# Tuning a nanobody against a DUF4442 domain-containing protein

The target is a DUF4442 domain-containing protein from a Gammaproteobacteria bacterium.

Target sequence: MLPAGATLFSLFLGWYAPYSGTIRARLEALEPGFARVVLRDRRGVRNHLKSIHAIALINLGEIATGLAVLSTLPGNMRGIVLGLNAEYLKKARGKLTASAKFELPAKIDDNTPCQARTDIVDEAGEVVAIIRADWLIGYKKQL

Starting nanobody: DVQLVESGGGLVQPGGSLRLSCAASESPDALRFLAWYRQGPGEQRELVAVILTGFPPKYADSVKGRFTISRDNAKNMVYLLMSNLRPEDTAVYYCNRLGFGPWGQGTQVTVSS

The two are predicted to dock like this:
Amino acid sequence: MLPAGATLFSLFLGWYAPYSGTIRARLEALEPGFARVVLRDRRGVRNHLKSIHAIALINLGEIATGLAVLSTLPGNMRGIVLGLNAEYLKKARGKLTASAKFELPAKIDDNTPCQARTDIVDEAGEVVAIIRADWLIGYKKQL
Amino acid sequence: DVQLVESGGGLVQPGGSLRLSCAASESPDALRFLAWYRQGPGEQRELVAVILTGFPPKYADSVKGRFTISRDNAKNMVYLLMSNLRPEDTAVYYCNRLGFGPWGQGTQVTVSS
Repeated sequence: MLPAGATLFSLFLGWYAPYSGTIRARLEALEPGFARVVLRDRRGVRNHLKSIHAIALINLGEIATGLAVLSTLPGNMRGIVLGLNAEYLKKARGKLTASAKFELPAKIDDNTPCQARTDIVDEAGEVVAIIRADWLIGYKKQL
Repeated sequence: DVQLVESGGGLVQPGGSLRLSCAASESPDALRFLAWYRQGPGEQRELVAVILTGFPPKYADSVKGRFTISRDNAKNMVYLLMSNLRPEDTAVYYCNRLGFGPWGQGTQVTVSS
């Protein structure tokens, strides 16, 4: 029996990355360099003013941008998030959608900085937050 | 959208081994993020092993040290090598894109004396 709002994807996420599983995000699309992730408005993600918590929005953005980056990284490459930045534009309520697109930089060496972005939108199509993830990517060291 | 097909199940004695296969036609990216799930009789579907391209595999505690997930990019296949099988490993095994995409029919593994 899945908890309310959980999906088999959110169960995987909670198993693999426990903190991120707590927002019970739902994966809607995943292609190389693209992910669309949805967050449902529920008590477990709300702040004291009954809007969706700013940290839940950052986590949603981290999941979407992370999937976009990792879905295009070749197996001989690695990446790590070095920073997350959020800009909050509107009180977030209802179902939220984070779509992220990412393309590998043209030149990649041992430590190549890059950024992935998602504009989180509400059901009216309005942007409630902009999440930017700063990544450091590079080739894995041999042996 | 992406079709994943499980195979390689069967009847095996306790302590035996099986190799399950997960195939994806025409979509090698479908295997980039892949999880094996299993569902025993009367049980909920549970995670067994995950392979995410670029990361070490991760396993459920109940199978760690006995199961190995691997990818063959040339054949566009993911495998689950199951060793030292126990009766409690009896289940239908499914591969799926992290619980996101459509589910196949699975492959039955039965561990019985």

The site is largely hydrophobic. One helical stretch of the target presents Leu8, Phe9, Phe12, Trp15 and Tyr16 to the binder's framework, CDR2 and CDR3. Another offers Leu67, Leu70, Ser71 and Thr72, mainly to CDR1, while a target strand from Leu27 to Glu31 meets CDR3. Residues are numbered sequentially along each chain, without an antibody numbering scheme.

The structures, and whether each change strengthens, weakens or preserves binding, come from computation rather than measurement.

## Design 1: F33L

The binder's Phe33, in CDR1, rests against target Leu30, Leu67, Leu70 and Ser71. Replacing it with leucine is predicted to improve binding, and this design becomes the running best.

Leu33 keeps those contacts except Leu67, and a hydrogen bond from the binder's Gly54 backbone to target Lys140 disappears. These losses do not explain the gain, though leucine may fit among the target's leucines more easily than a rigid ring.

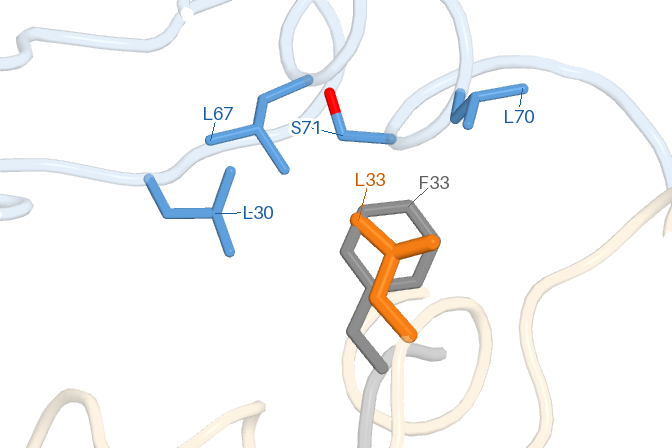
F33L, with the old side chain in gray, the new one in orange, and target Leu30, Leu67, Leu70 and Ser71 in blue. Here and below, any dashes link polar atoms that lie close in one sampled model; the text follows the consensus of the predictions, so the two can differ.

## Design 2: D29E

Asp29 in CDR1 touches target Pro32. Lengthening it to glutamate is expected to make little difference, so the change is not kept. Glu29 meets the same proline and carries the same charge.

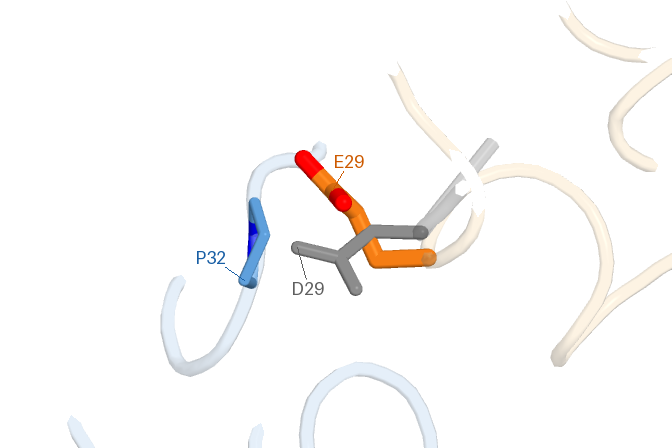
D29E beside target Pro32.

## Design 3: K58I

Lys58 in CDR2 lies against target Trp15 and Tyr16 and hydrogen-bonds to their backbone. Isoleucine here is strongly disfavored by the calculation, and lysine stays.

No reliable complex emerges, so the reason must be inferred from the running best. Lysine combines a long hydrocarbon stem, suited to aromatic rings, with an amino group that reaches backbone carbonyls. Isoleucine has neither the reach nor the donor.

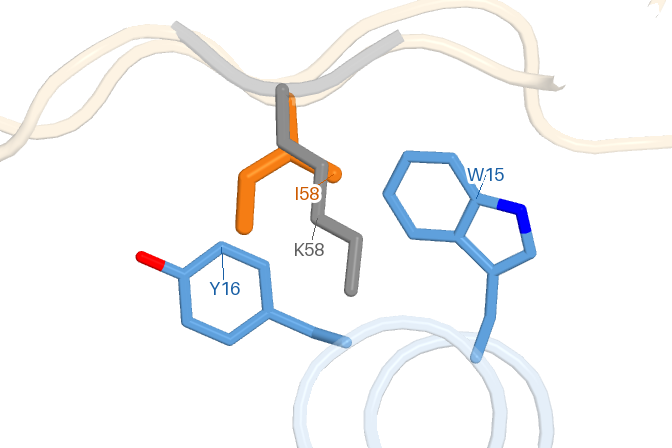
K58I laid onto the earlier pose, with target Trp15 and Tyr16.

## Design 4: R97K

Arg97 in CDR3 donates a hydrogen bond to the backbone of target Leu30. Exchanging it for lysine is predicted to impair binding severely, and the change is dropped.

The nanobody can no longer be placed with confidence. Since both residues are positive, arginine's length and flat, hydrogen-bonding tip probably matter more than charge alone.

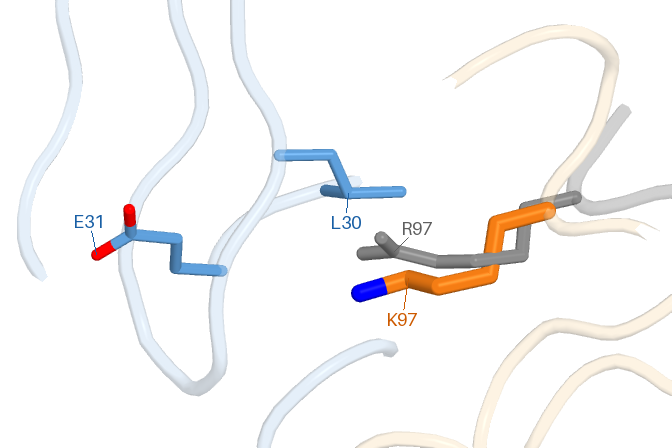
R97K near target Leu30 and Glu31.

## Design 5: L52K

In the running best, Leu52 of CDR2 contacts target Tyr16. A lysine in its place is expected to hurt badly, so leucine remains.

The variant's binding position is uncertain. Plausibly, a charged group pays too much to shed its water against this aromatic patch.

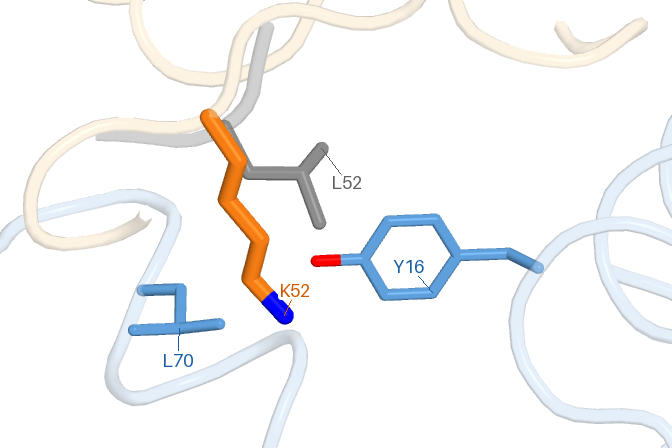
L52K superimposed on the earlier pose, with target Tyr16 and Leu70.

## Design 6: K58W

This design puts tryptophan in place of the binder's Lys58, which touches target Trp15 and Tyr16 and bonds to their backbone. The calculation strongly disfavors it, and Lys58 is retained.

There is no dependable structure to inspect. With both an aliphatic and an aromatic replacement faring poorly, hydrophobic surface seems unable to stand in for lysine's flexible stem and charged tip.

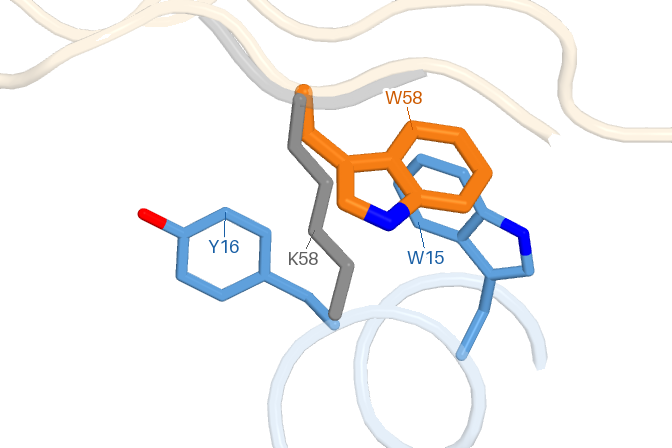
K58W laid onto the earlier pose, beside target Trp15 and Tyr16.

## Design 7: L52Y, Y59F and L98G

In CDR2, Leu52 touches target Tyr16 and Tyr59 grazes target Trp15. In CDR3, Leu98 sits against target Phe9 and Phe12. Changing them to tyrosine, phenylalanine and glycine, respectively, is predicted to impair binding greatly, and none is kept.

The calculation finds no convincing arrangement. Glycine at 98 would leave the target's phenylalanines less covered, which makes it a suspect, but the changes cannot be judged separately.

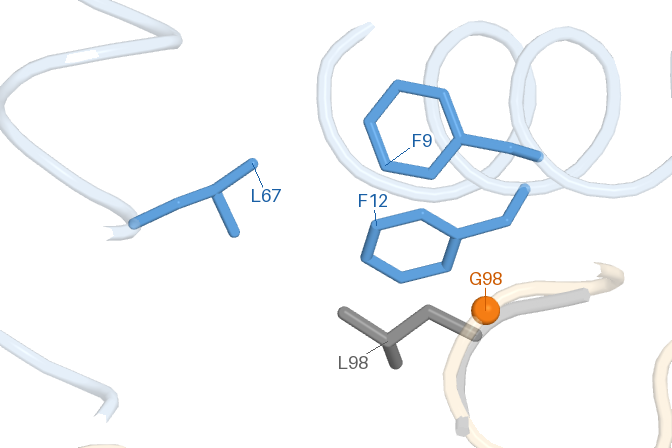
L98G placed on the earlier pose, with target Phe9, Phe12 and Leu67.

## Design 8: F100N

Phe100 in CDR3 lies along the target strand, covering Leu27, Glu28, Ala29 and Leu30. Asparagine here is expected to hurt, and the running best stands.

Asn100 reaches only Leu27. Elsewhere, binder Tyr37 and Arg45 gain packing against target Leu8, while binder Arg32 loses its packing against target Ser71. The small polar side chain probably covers too little of the strand.

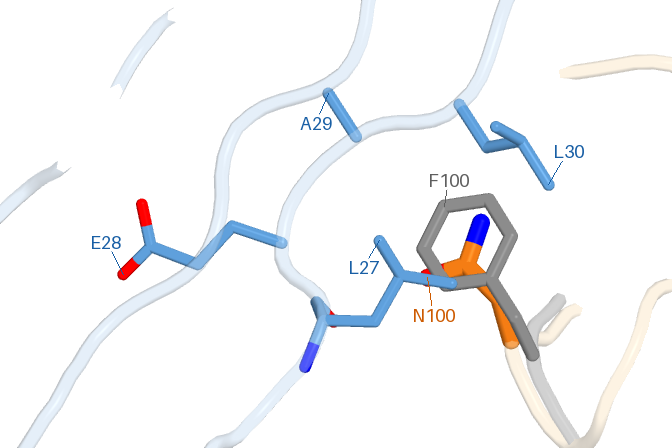
F100N along target Leu27, Glu28, Ala29 and Leu30.

## Design 9: R32N

Arg32 in CDR1 leans on target Ser71, Thr72 and Leu73 and hydrogen-bonds to the backbone of Ser71 and Leu73. Shortening it to asparagine is favored by the calculation, and R32N joins F33L in the running best.

Asn32 packs only against Ser71, but it keeps the backbone bonds and adds one to target Leu70. The binder's Asn73 also comes into contact with target Gly75. Backbone groups at the end of a helix often lack partners, and a short amide may satisfy them with less loss of flexibility than arginine.

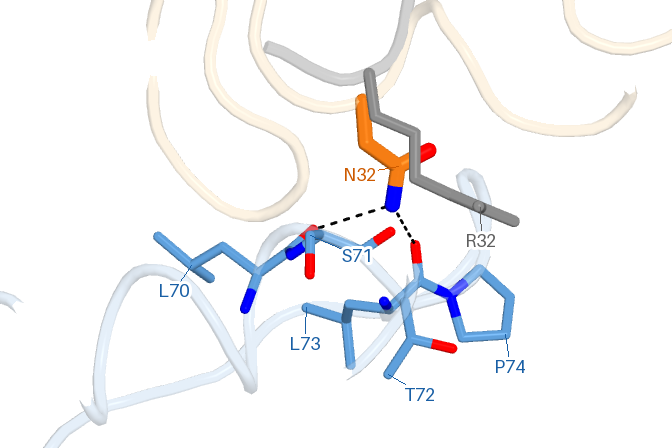
R32N with target Leu70, Ser71, Thr72, Leu73 and Pro74.

## Design 10: L52R, T53Y and L98D

The binder's Leu52 now touches target Phe12 and Tyr16, its Thr53 touches target Leu73, and its Leu98 touches target Phe9 and Phe12. Introducing arginine, tyrosine and aspartate at these positions is expected to hurt severely, and the set is discarded.

No trustworthy complex results. Placing charges against aromatic surface is a likely cause, in line with L52K, although no single change can be blamed.

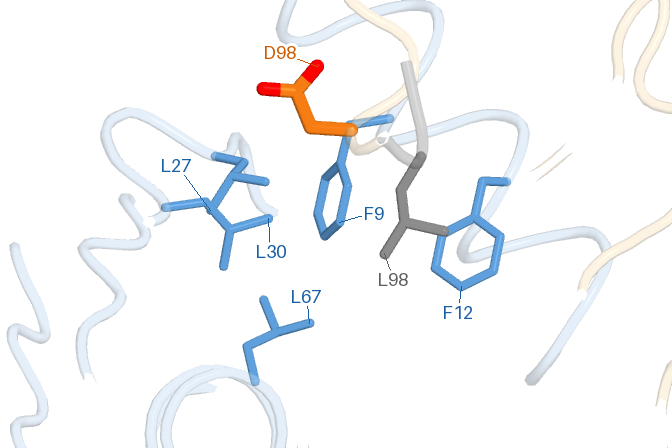
L98D laid onto the earlier pose, with target Phe9, Phe12, Leu27, Leu30 and Leu67.

## Design 11: N32G

The binder's Asn32 bonds to the backbone of target Leu70, Ser71 and Leu73, and glycine removes its side chain. Binding is predicted to be much impaired, so Asn32 stays.

Gly32 makes no consistent contact. Binder Asp29 also loses touch with target Pro32, and binder Asp1 ends up near the like charge of target Glu31. The asparagine's hydrogen bonds appear to anchor CDR1, and glycine may loosen the loop further.

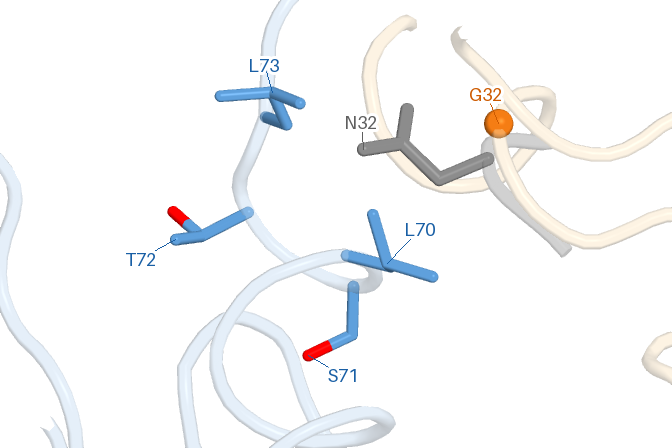
N32G beside target Leu70, Ser71, Thr72 and Leu73.

## Design 12: L33I

Leu33 in CDR1 contacts target Leu30, Leu70 and Ser71. Its isomer isoleucine is disfavored by the calculation and is not adopted.

Ile33 trades Leu30 for target Leu67, while binder Leu52 picks up target Leu70. Branching next to the backbone may suit this hollow less well, even at the same size.

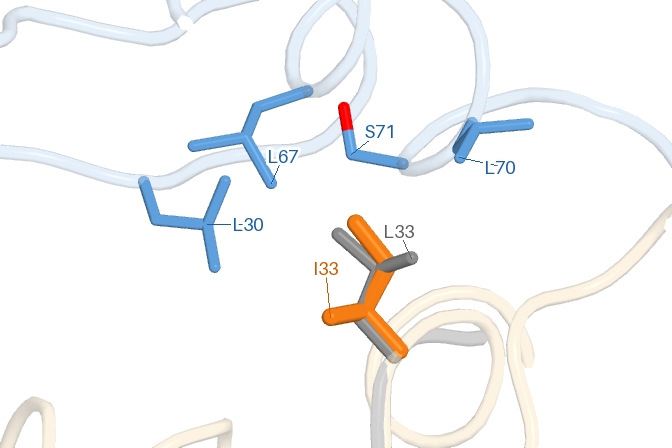
L33I among target Leu30, Leu67, Leu70 and Ser71.

## Design 13: F55Y

Phe55 in CDR2 rests on target Leu70. With tyrosine there, predicted binding is essentially unchanged, and Phe55 is kept. The ring still meets Leu70, and the hydroxyl seems to add nothing.

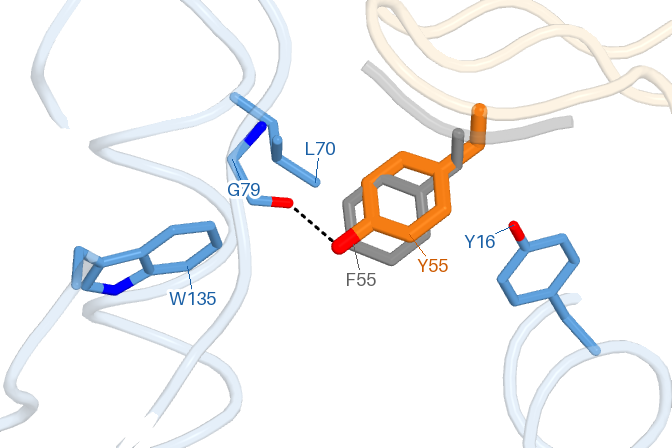
F55Y with target Tyr16, Leu70, Gly79 and Trp135.

## Design 14: L33Y

Tyrosine replaces the binder's Leu33, which sits among target Leu30, Leu70 and Ser71. The change is predicted to impair binding sharply and is set aside.

The variant has no well-defined placement. Leucine is already preferred to phenylalanine here, so a ring with an added hydroxyl is probably too bulky and too polar.

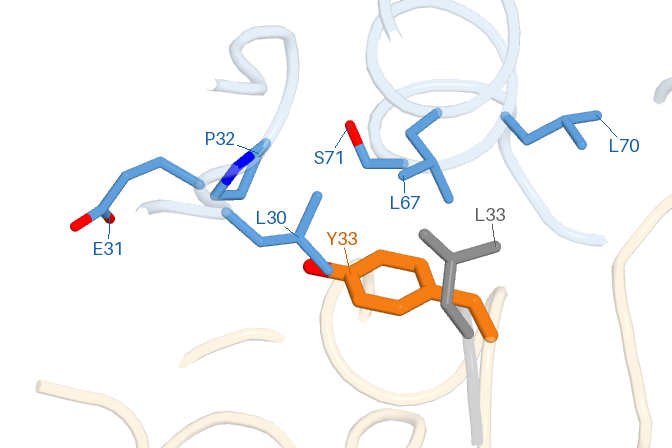
L33Y with target Leu30, Glu31, Pro32, Leu67, Leu70 and Ser71.

## Design 15: D29E, F100L and G101P

Asp29 in CDR1 touches target Pro32. In CDR3, Phe100 covers target Leu27 through Leu30, while Gly101 has no lasting contact. Changing them to glutamate, leucine and proline is expected to help, and all three enter the running best.

Glu29 and Leu100 keep their predecessors' partners, and Pro101 gains none. Binder Leu33 now reaches target Leu67, and binder Tyr37 bonds to the backbone of target Leu8. Meanwhile, binder Lys58 loses its bond to the backbone of target Tyr16, and binder Asn73 leaves target Gly75.

D29E alone looks neutral in Design 2, which points toward the CDR3 pair. Proline may stiffen the loop, or leucine may settle better on the strand, but neither is tested alone.

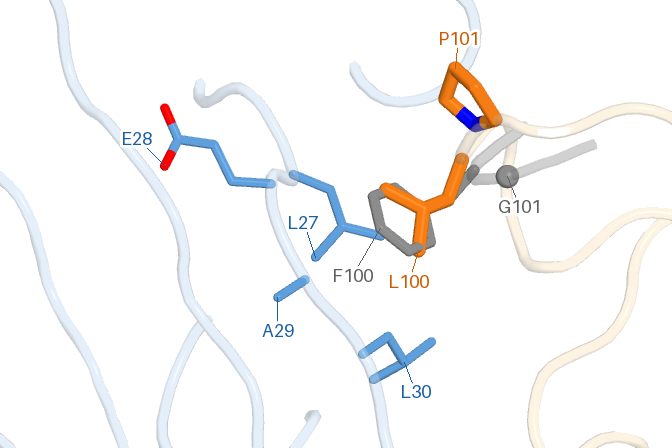
F100L and G101P beside target Leu27, Glu28, Ala29 and Leu30.

## Design 16: L52I

Leu52 in CDR2 lies against target Phe12 and Tyr16. The calculation has no clear preference between it and isoleucine, so leucine stays. Ile52 touches the same rings, suggesting that hydrophobic character matters more here than exact branching.

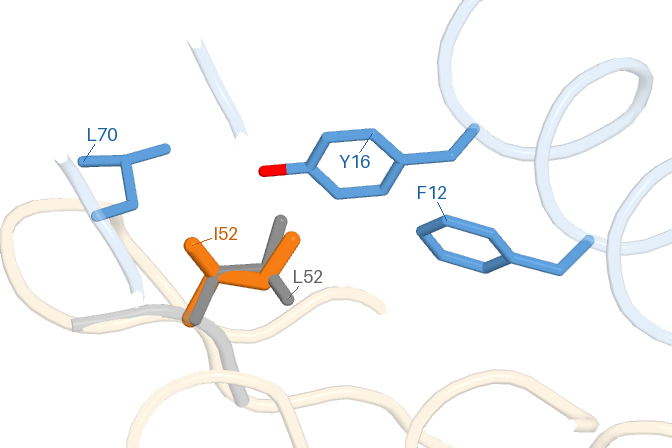
L52I with target Phe12, Tyr16 and Leu70.

## Design 17: S27V

Ser27 in CDR1 only brushes target Pro32. Valine is expected neither to help nor to hurt, and it is not carried forward. Val27 makes fuller contact with the proline, but this extra packing apparently counts for little.

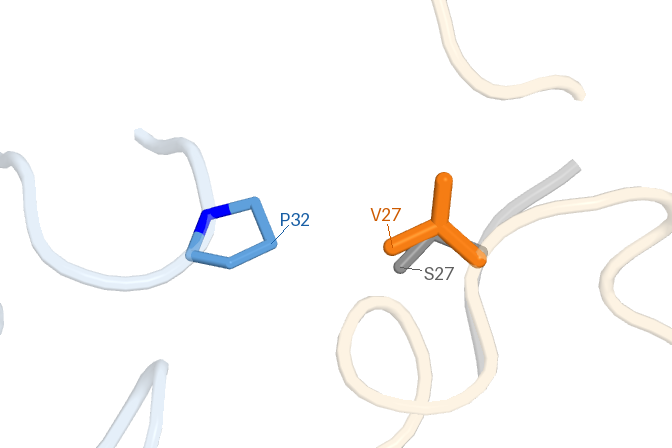
S27V next to target Pro32.

## Design 18: G99I

Gly99 in CDR3 makes glancing contact with target Leu8 and Phe9. Giving it an isoleucine side chain is strongly disfavored by the calculation, and glycine remains.

Ile99 does pack against both residues, and binder Lys58 regains its backbone bond to target Tyr16. However, target Leu8 loses its hydrogen bond from binder Tyr37 and its packing with binder Arg45. The added bulk may wedge the framework away from the helix, or the loop may need glycine's backbone freedom.

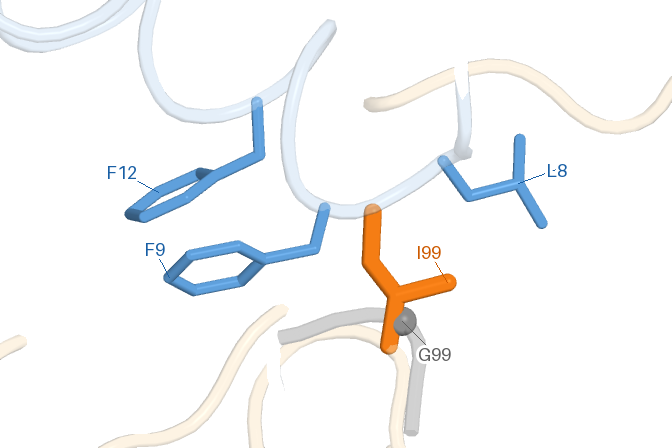
G99I near target Leu8, Phe9 and Phe12.

## The resulting nanobody

The overall best is Design 15, which carries D29E, R32N, F33L, F100L and G101P. It is predicted to bind far better than the starting nanobody, and its interface is modelled with confidence.

Final sequence: DVQLVESGGGLVQPGGSLRLSCAASESPEALNLLAWYRQGPGEQRELVAVILTGFPPKYADSVKGRFTISRDNAKNMVYLLMSNLRPEDTAVYYCNRLGLPPWGQGTQVTVSS

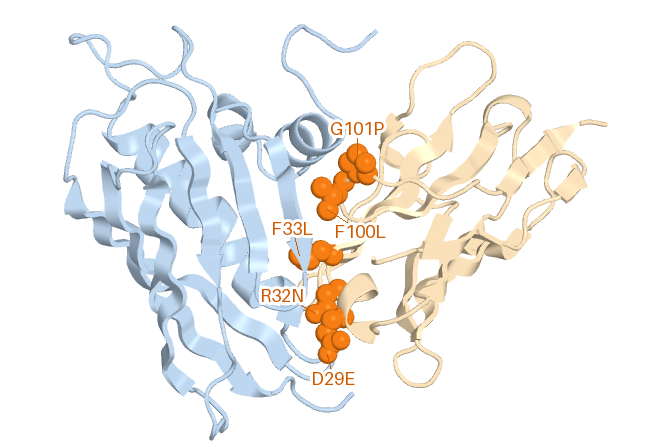
The whole final complex, with the target in pale blue, the binder in pale orange and the side chains that differ from the start as orange spheres.

## What this target wants from a binder

The predictions favor medium-sized hydrophobic side chains over the target's nonpolar patches. Binder position 33 does best with leucine, position 52 accepts leucine or isoleucine, and position 100 covers the target strand with leucine or phenylalanine. Leu100 is favored in combination with Pro101 and Glu29. The binder's Leu47, Val50, Leu98 and Trp103 complete the modelled packing against the aromatic-rich helix, though none is tested alone.

They also favor specific hydrogen-bond donors facing the target's backbone: asparagine at binder position 32, lysine at 58 and arginine at 97. Even lysine is predicted to be a poor substitute for that arginine. Binder positions 27, 29 and 55 tolerate the modest changes tried.

The calculations argue against a charge at 52, an aromatic ring at 33, a small polar residue at 100, bulk at 99, and removing any of those donors. Added contact alone is no guarantee of a predicted gain, because a side chain must also fit without disturbing its neighbors.